Student: The target is a TetR family transcriptional regulator from Actinomycetes: MSSSPPPPPATSRPHTGRRRNPAVRDAVLRSAAELLAGPDGMAVSIDAIARMAGVSKHTIYRWWPSKGAVLLEAVVEHAQQEVAIPDTGALVTDLATFLADTFRAVERAGALLRRLIAEALRDTASAQEMREFIVARRGGLRSLLVRGQERGELPAEQELELTMDQIYGLMWYRLLIADSPLTADDAARLARSVAGRPHS

The starting nanobody, numbered sequentially, is: QVQLQESGGGLVQAGGSLRLSCAASGSDISNDLVGWYRQAPGKQRELVAVIFGSYTIYADSVKGRFTISRDNAKNTVYLQMDSLRPEDTAVYYCNAVELYSGGKQYWGQGTQVTVSS

This is the structural model for those sequences.
């Protein structure tokens, strides 16, 4: 799409030219992350975020269905800034590094991330927004796997969406259900399972 | 500021053996992902073997012939190469990837392995 890519996606009503302004989006998420790290934690208000970002509450609610959605995106985006997407020329090494960084970031966000996901799931619109946001943020992992296919380290016909679901499914299961650790050793084992299995 | 130094390369007849060493200085690499890569002329660099903790991974082309190992007391990783073939001819590089560092990695200068028929 659209401008730097082309035609738009749309929903029931407000749609024409409905791309989020990147500068506004970034200001809101940066402000949310800063306030969330402050003394109020999750009690921060949309008013406080709007003031710090220099926008109206109406602007925020135009693009996010709730405060929880804003905070969830801020937490996930901040965590992703700490995650390497290396290019050693070997999928198993790149994947192990990426997963170890991801698991640590998720462990550090831990209880906050669980609460934000639970809040988002209470409401159909918020749950849909969360799913779309999370799925859209798979690009780093997808790029590693695509490079692995191009180098012959994964079958060219392997379905990458299912592979990514298996990888993130283990992560979410442990974070949300099992409450069990996500360690660097787990990351190496998973990378080996996906990319480095011994033959016969 | 880890520095990696490979050694042990050379000329060997097909069917022979070599042992490469990757000695690290500046920091301990015992908890890094450490691997051997090789690059033949006109080809892309490819993975040969990786070691992390108790896990080892080998490229299919070297399985059963090459063994990666390490001596943490010497801060050194080894590649034992047996049953060498002319297609194993390449420059061999050591790589260490530091976890939780934003992808910080270190490369050695390389050591030439030439296998003659």
């Amino acid at each position: 799409m659209s401008s730097s890519p082309p035609p738009p996606p749309a929903t029931s009503r407000p749609h024409t030219g409905r791309r989020r302004n990147p500068a506004v989006r970034d200001a809101v998420l940066r402000s949310a992350a800063e306030l969330l790290a402050g003394p109020d934690g999750m009690a921060v208000s949309i008013d406080a975020i709007a003031r710090m970002a220099g926008v109206s509450k109406h602007t925020i609610y135009r693009w996010w269905p709730s405060k929880g959605a804003v905070l969830l995106e801020a937490v996930v985006e901040h965590a992703q800034q700490e995650v390497a997407i290396p290019d050693t020329g070997a999928l198993v090494t790149d994947l192990a590094t990426f997963l170890a960084d991801t698991f640590r970031a998720v462990e550090r966000a831990g209880a906050l991330l669980r609460r934000l996901i639970a809040e988002a799931l209470r409401d159909t619109a918020s749950a849909q927004e969360m799913r779309e946001f999370i799925v859209a943020r798979r690009g780093g992992l997808r790029s590693l796997l695509v490079r692995g296919q191009e180098r012959g380290e994964l079958p060219a016909e392997q379905e990458l969406e299912l592979t990514m679901d298996q990888i993130y499914g283990l992560m979410w299961y442990r974070l949300l259900i099992a409450d069990s650790p996500l360690t660097a050793d787990d990351a190496a084992r998973l990378a080996r399972s996906v990319a480095g299995r011994p033959h016969s | 500021q880890v520095q990696l130094q490979e050694s042990g390369g050379g000329l060997v007849q097909a069917g022979g053996s070599l042992r490469l060493s990757c000695a690290a200085s500046g920091s301990d690499i015992s908890n890094d992902l450490v691997g051997w890569y090789r690059q033949a002329p006109g080809k892309q660099r490819e993975l040969v073997a990786v070691i992390f903790g108790s896990y080892t991974i080998y490229a299919d082309s070297v399985k059963g012939r090459f063994t990666i190992s390490r001596d943490n007391a010497k801060n050194t990783v080894y590649l034992q190469m047996d049953s060498l073939r002319p297609e194993d001819t390449a420059v061999y590089y050591c790589n260490a990837v530091e976890l939780y560092s934003g992808g910080k990695q270190y490369w050695g200068q390389g050591t030439q392995v030439t296998v003659s028929s």

Where does it sit?

Tutor: On the target's helical stretches Val92 to Arg104 and Ala184 to Ala195, and the loop from Ala84 to Ala90. Every structure and outcome here is computed, not measured. Each trial is compared with the parent, the best design so far.

Student: In the binder's CDR3, Val97 rests against target Thr97. Does Val97Thr do anything to binding?

Tutor: Yes, it is predicted to weaken it, leaving no reliable pose. Threonine keeps valine's shape, so the added polarity may be the problem.

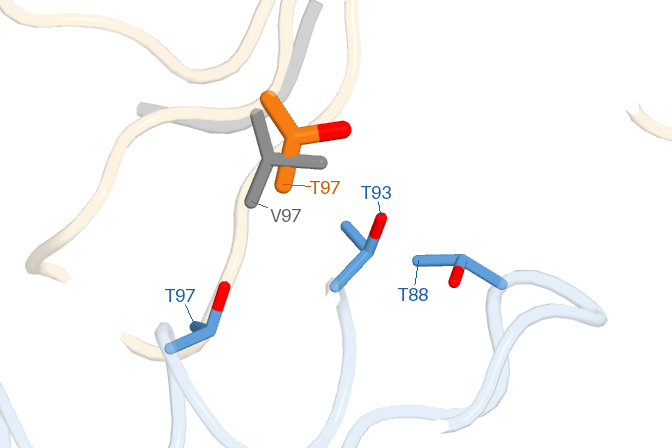
Val97Thr near target Thr88, Thr93 and Thr97, with the old side chain gray, the new one orange and target residues blue. Throughout, dashed lines are the polar contacts of just the one model drawn; some don't hold up in repeat predictions, and the text doesn't count them.

Student: Leu33 in CDR1 grazes target Thr93, Ala96 and Thr97, while Gly102 in CDR3 brushes target Ala84 and Asp101. Would Leu33Tyr+Gly102Asn make the binder better?

Tutor: Probably not; it looks worse, and its placement is uncertain. Both residues grow, so either might crowd the interface.

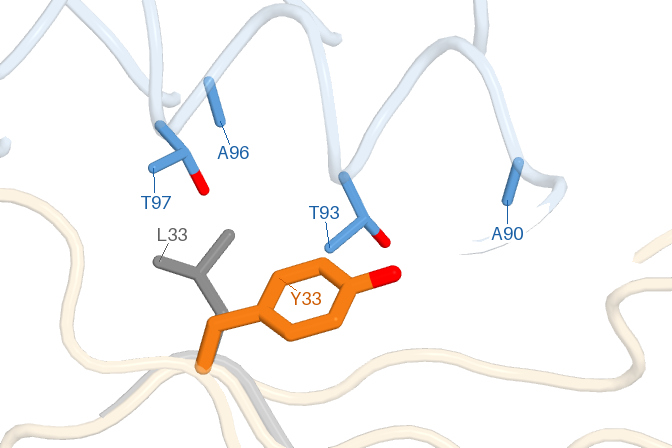
Leu33Tyr, overlaid on the parent's pose, near target Thr93, Ala96 and Thr97.

Student: Tyr55 in CDR2 packs against and hydrogen-bonds to target Asp185 and Arg189; Gln105 skims target Thr88. What does Tyr55Arg+Gln105Ile do to complex formation?

Tutor: It is predicted to be disfavoured, with no clear pose. Target Arg189 and Arg192 might repel another arginine, though Ile105 could also contribute.

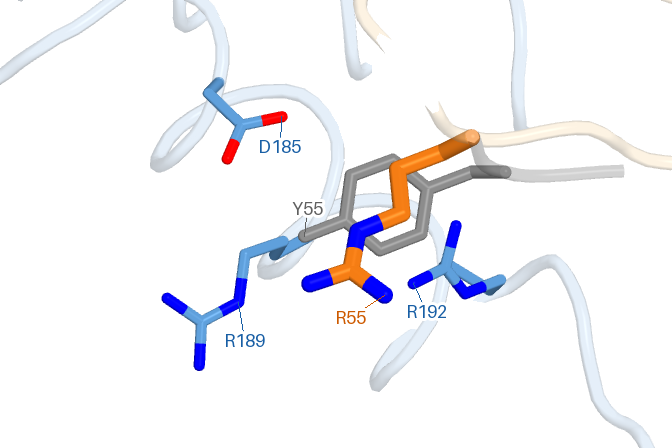
Tyr55Arg near target Asp185, Arg189 and Arg192.

Student: Thr56 lightly touches target Arg192, and Gly103 grazes target Ala84 and Asp101. Is the binder worse after Thr56Arg+Gly103Leu?

Tutor: Yes, predicted binding is worse and the docking unresolved. Charge repulsion at 56 and bulk at 103 are both plausible causes.

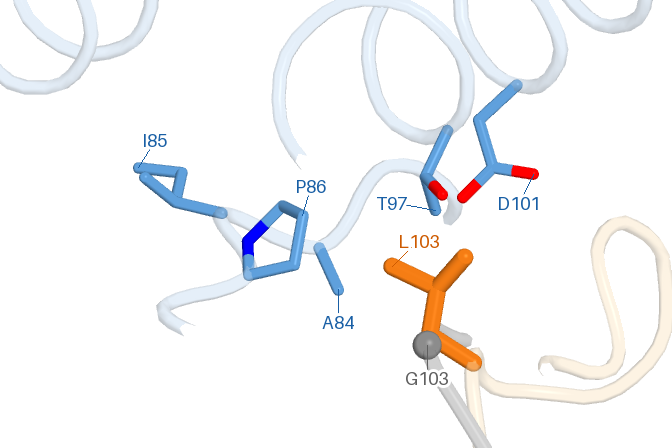
Gly103Leu near target Ala84, Pro86 and Asp101.

Student: Phe52 in CDR2 lies against target Ala184 and Ala188, and Asn95 brushes target Thr88. What's the likely effect of Phe52Trp+Asn95Val?

Tutor: Likely a loss in binding, without a dependable pose. Tryptophan may be too large here, but its effect can't be separated from valine's.

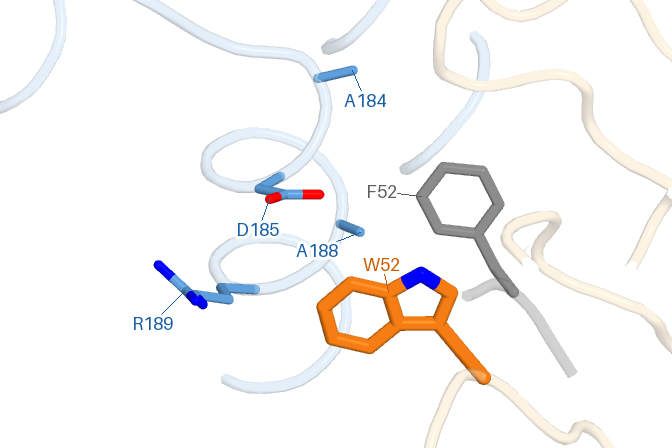
Phe52Trp near target Ala184, Asp185 and Ala188.

Student: In CDR2, Val50 skims target Thr93, and Ile57 packs against target Val92 and Arg192. Does Val50Tyr+Ile57Gln affect binding?

Tutor: Yes, it is expected to weaken it, and no clear arrangement emerges. Glutamine may suit a hydrophobic contact poorly, or tyrosine may lack room.

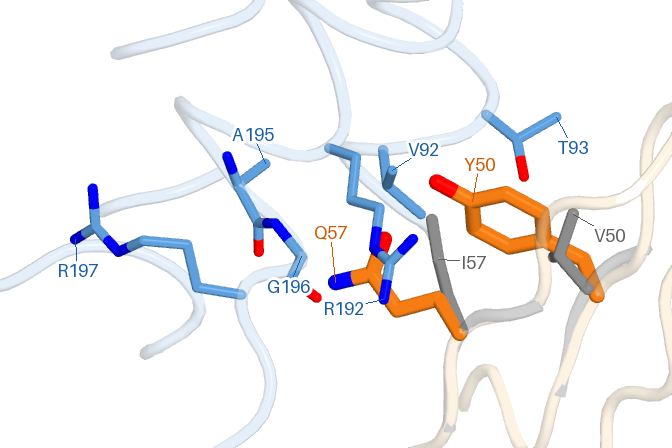
Val50Tyr+Ile57Gln, overlaid on the parent's pose, near target Val92, Thr93 and Arg192.

Student: Back to Gly103, at the edge of target Ala84 and Asp101. Would Gly103His alone help?

Tutor: Probably not; it looks worse, with an uncertain pose. Together with the leucine variant, this suggests the loop needs glycine's smallness or backbone freedom.

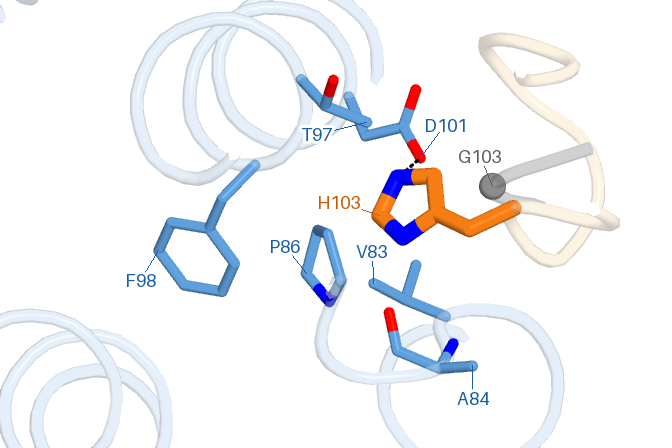
Gly103His near target Ala84, Pro86 and Asp101.

Student: What is the prediction for Val97Ser, at the contact with target Thr97?

Tutor: Complex formation is predicted to be disfavoured, and the binder can't be placed reliably. Like threonine, serine gives up nonpolar surface that this spot seems to need.

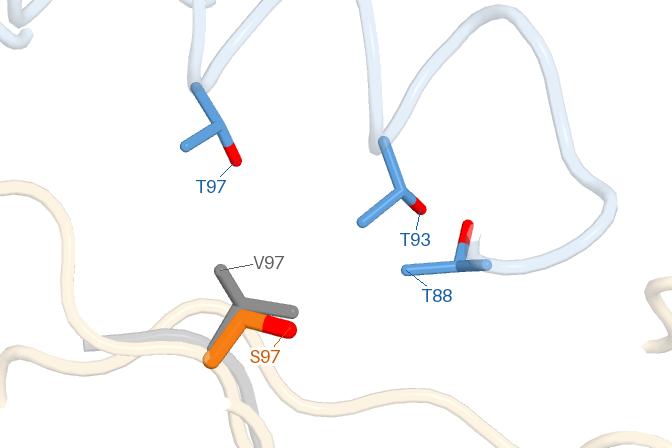
Val97Ser, overlaid on the parent's pose, near target Thr88, Thr93 and Thr97.

Student: Leu33 and Val97 both reach target Thr97, the leucine only faintly. Is the binder worse after Leu33Gln+Val97Arg?

Tutor: Yes, it is modelled to bind worse, with no trustworthy pose. Both replacements put polar groups where hydrocarbon was, and either might be costly.

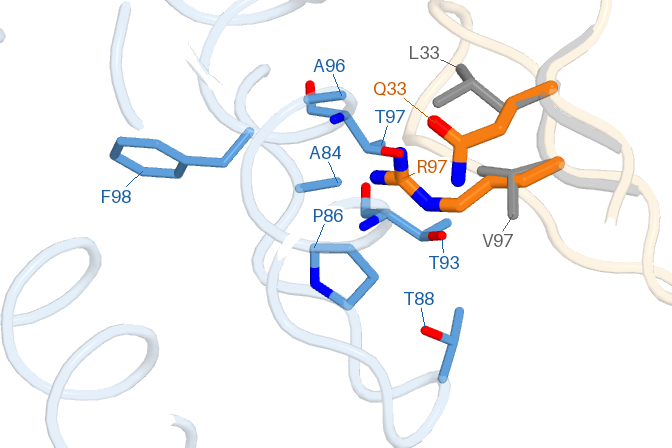
Leu33Gln+Val97Arg, overlaid on the parent's pose, near target Thr88, Thr93, Ala96 and Thr97.

Student: What's the likely effect of Phe52Met+Val97Tyr, changing the contacts with target Ala184, Ala188 and Thr97?

Tutor: Likely a loss in binding, and the geometry stays unclear. Position 52 loses its flat ring while 97 gains a bulky one, and either could spoil the fit.

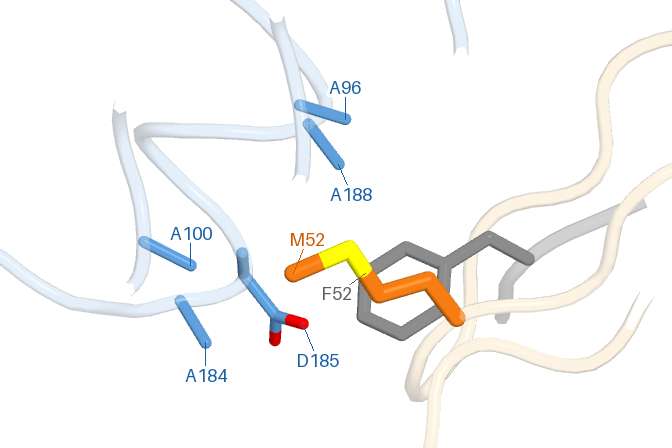
Phe52Met near target Ala184, Asp185 and Ala188.

Student: Tyr55 has those hydrogen bonds to target Asp185 and Arg189. Does Tyr55Phe do anything to binding?

Tutor: Yes, it is predicted to strengthen it, and this becomes the parent. The hydrogen bonds disappear, and the ring lies against target Ala188, Arg189 and Arg192. Packing on alanine and the arginines' hydrocarbon stems is apparently worth more than exposed hydrogen bonds, which compete with water.

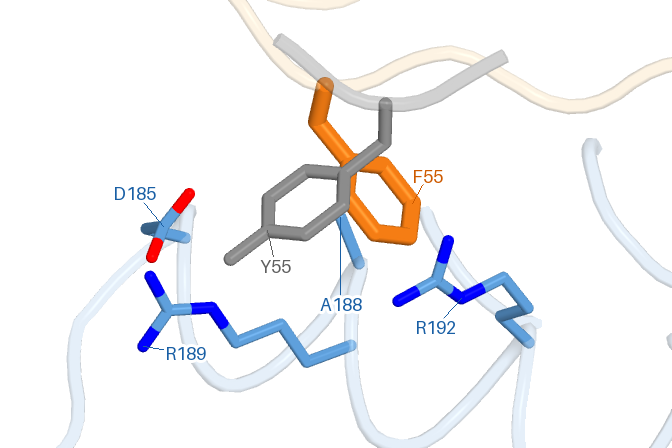
Tyr55Phe near target Asp185, Ala188, Arg189 and Arg192.

Student: Phe52 still meets target Ala184 and Ala188. Tyr100 in CDR3 packs against target Ala100, Asp101 and Arg104, with a backbone hydrogen bond to that aspartate. Would Phe52Asp+Tyr100Glu improve things?

Tutor: Probably not; it looks far worse, with no credible pose. Both rings vanish, and the new negative charges could be repelled by target Asp185 and Asp101.

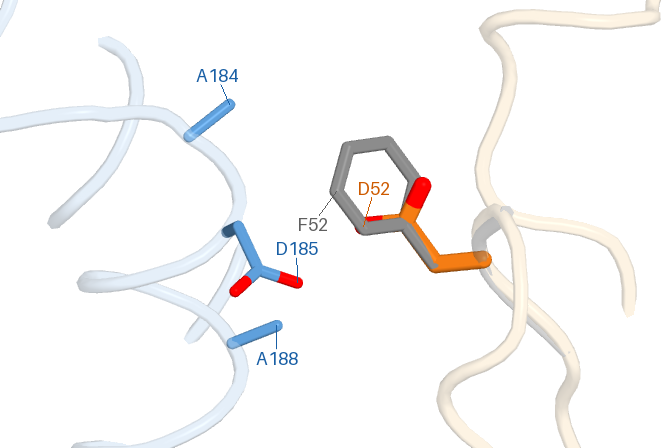
Phe52Asp, overlaid on the parent's pose, near target Ala184, Asp185 and Ala188.

Student: With Phe52 on those alanines and Ile57 on target Val92 and Arg192, what does Phe52Tyr+Ile57Trp do?

Tutor: Complex formation is predicted to be favoured, so both replacements carry forward. Tyr52 contacts target Ala184 and Asp185, and Trp57 keeps isoleucine's partners, while binder Tyr37 loses its hydrogen bond to target Thr93. The broader ring at 57 may cover more surface, but neither replacement earns the credit alone.

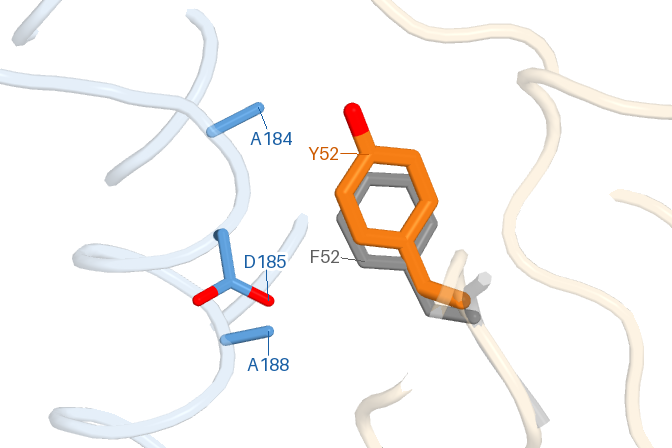
Phe52Tyr near target Ala184, Asp185 and Ala188.

Student: Tyr100 retains its contacts with target Ala100, Asp101 and Arg104, and Gly102 just reaches target Ala84. Is the binder worse after Tyr100His+Gly102Asp?

Tutor: Yes, predicted binding is far worse, and the pose is unresolved. Histidine offers less packing surface, and aspartate may be unwelcome near target Asp101. Both variants lacking Tyr100 fare very poorly, though each has another replacement.

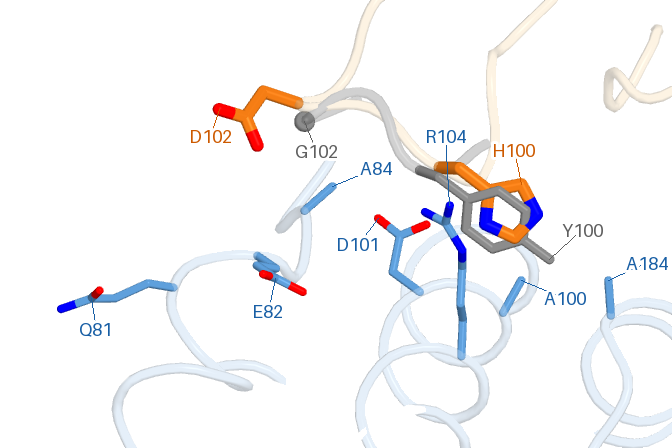
Tyr100His+Gly102Asp, overlaid on the parent's pose, near target Ala84, Ala100, Asp101 and Arg104.

Student: In CDR3, Leu99 packs against target Thr97 and Ala100, while Ser101 has no consistent contact. What's the likely effect of Leu99Ile+Ser101Gly?

Tutor: Likely a gain in binding, giving a new parent. Ile99 rests on target Ala96 and Ala100, and Gly101 grazes target Asp101. Binder Val97 shifts from target Thr97 to Thr88, Tyr100's backbone hydrogen bond moves to target Arg104, and Tyr37 now bonds to the backbone of target Thr88. The loop seems to resettle, perhaps through isoleucine's shape or glycine's flexibility.

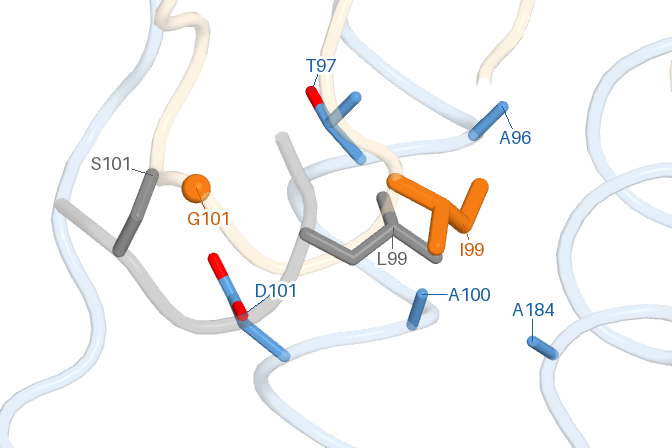
Leu99Ile+Ser101Gly near target Ala96, Thr97, Ala100 and Asp101.

Student: Leu33 now packs against target Ala96, and Phe55 against target Ala188, Arg189 and Arg192. Does Leu33Ala+Phe55Leu change binding?

Tutor: Yes, it is predicted to weaken it greatly. Ala33 only brushes target Thr93, although Leu55 keeps the ring's partners. Trp57 loses target Arg192, and the hydrogen bonds from Tyr37 to target Thr88 and Tyr100 to target Arg104 go. Tyr52 gains target Ala96 and Ala188, and Ser54 bonds to target Asp185, evidently without compensating. Either smaller side chain might loosen the fit.

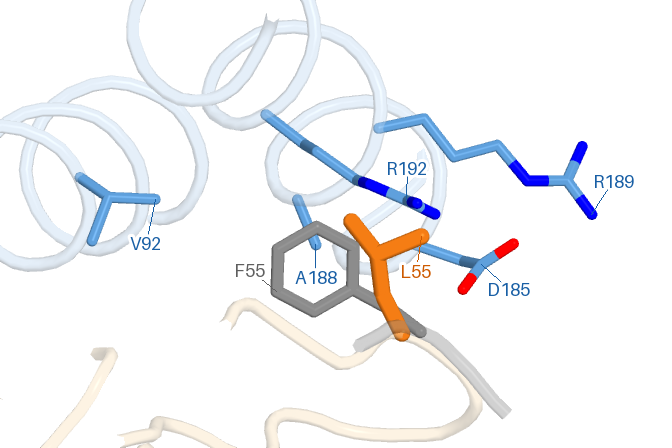
Phe55Leu near target Ala188, Arg189 and Arg192.

Student: Gly102's backbone now hydrogen-bonds to target Asp101. Would Gly102Arg make the binder better?

Tutor: Probably not; it looks about the same, so the parent stays. Arg102 keeps that bond, adds one to the backbone of target Gln81 and packs against target Glu82. Binder Leu33 loses target Ala96, while Tyr37 and Val97 rearrange their contacts, so gains and losses may cancel.

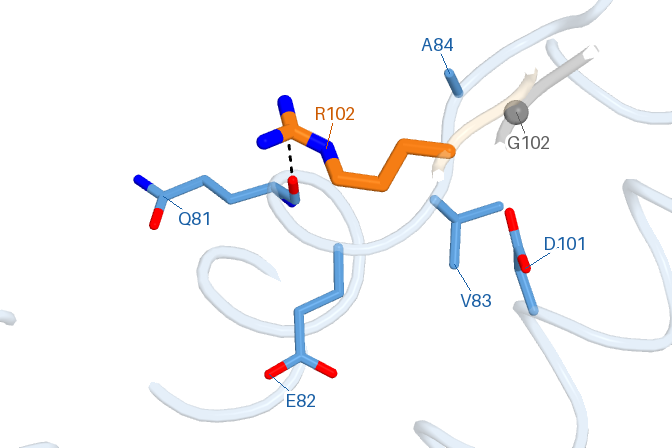
Gly102Arg near target Gln81, Glu82 and Asp101.

Student: Which design is best overall?

Tutor: The one carrying Phe52Tyr+Tyr55Phe+Ile57Trp+Leu99Ile+Ser101Gly, predicted to bind far better than the start, with a confidently modelled interface: QVQLQESGGGLVQAGGSLRLSCAASGSDISNDLVGWYRQAPGKQRELVAVIYGSFTWYADSVKGRFTISRDNAKNTVYLQMDSLRPEDTAVYYCNAVEIYGGGKQYWGQGTQVTVSS

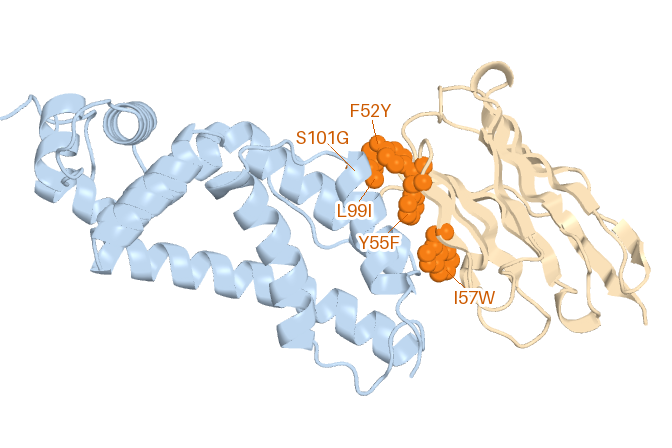
The final complex, with the target pale blue, the binder pale orange and side chains that differ from the start as orange spheres.

Student: What does this target want from a binder?

Tutor: The predictions favour aromatic packing from CDR2: Tyr52 on target Ala184, Phe55 on target Ala188, Arg189 and Arg192, and Trp57 on target Val92 and Arg192. They favour nonpolar Leu33 and Ile99 around target Ala96, and Tyr100 across target Ala100, Arg104 and Ala184. By the target's loop, Val97 and Gln105 meet Thr88, and framework Tyr37 and Leu47 cover Ala90. The best design has glycines at 101 to 103, though 102 tolerates arginine.

Single replacements argue against small polar residues at 97 and histidine at 103. Paired ones suggest, less firmly, avoiding acids at 52, 100 and 102, arginine at 55 or 56, and smaller side chains at 33, 55 and 100.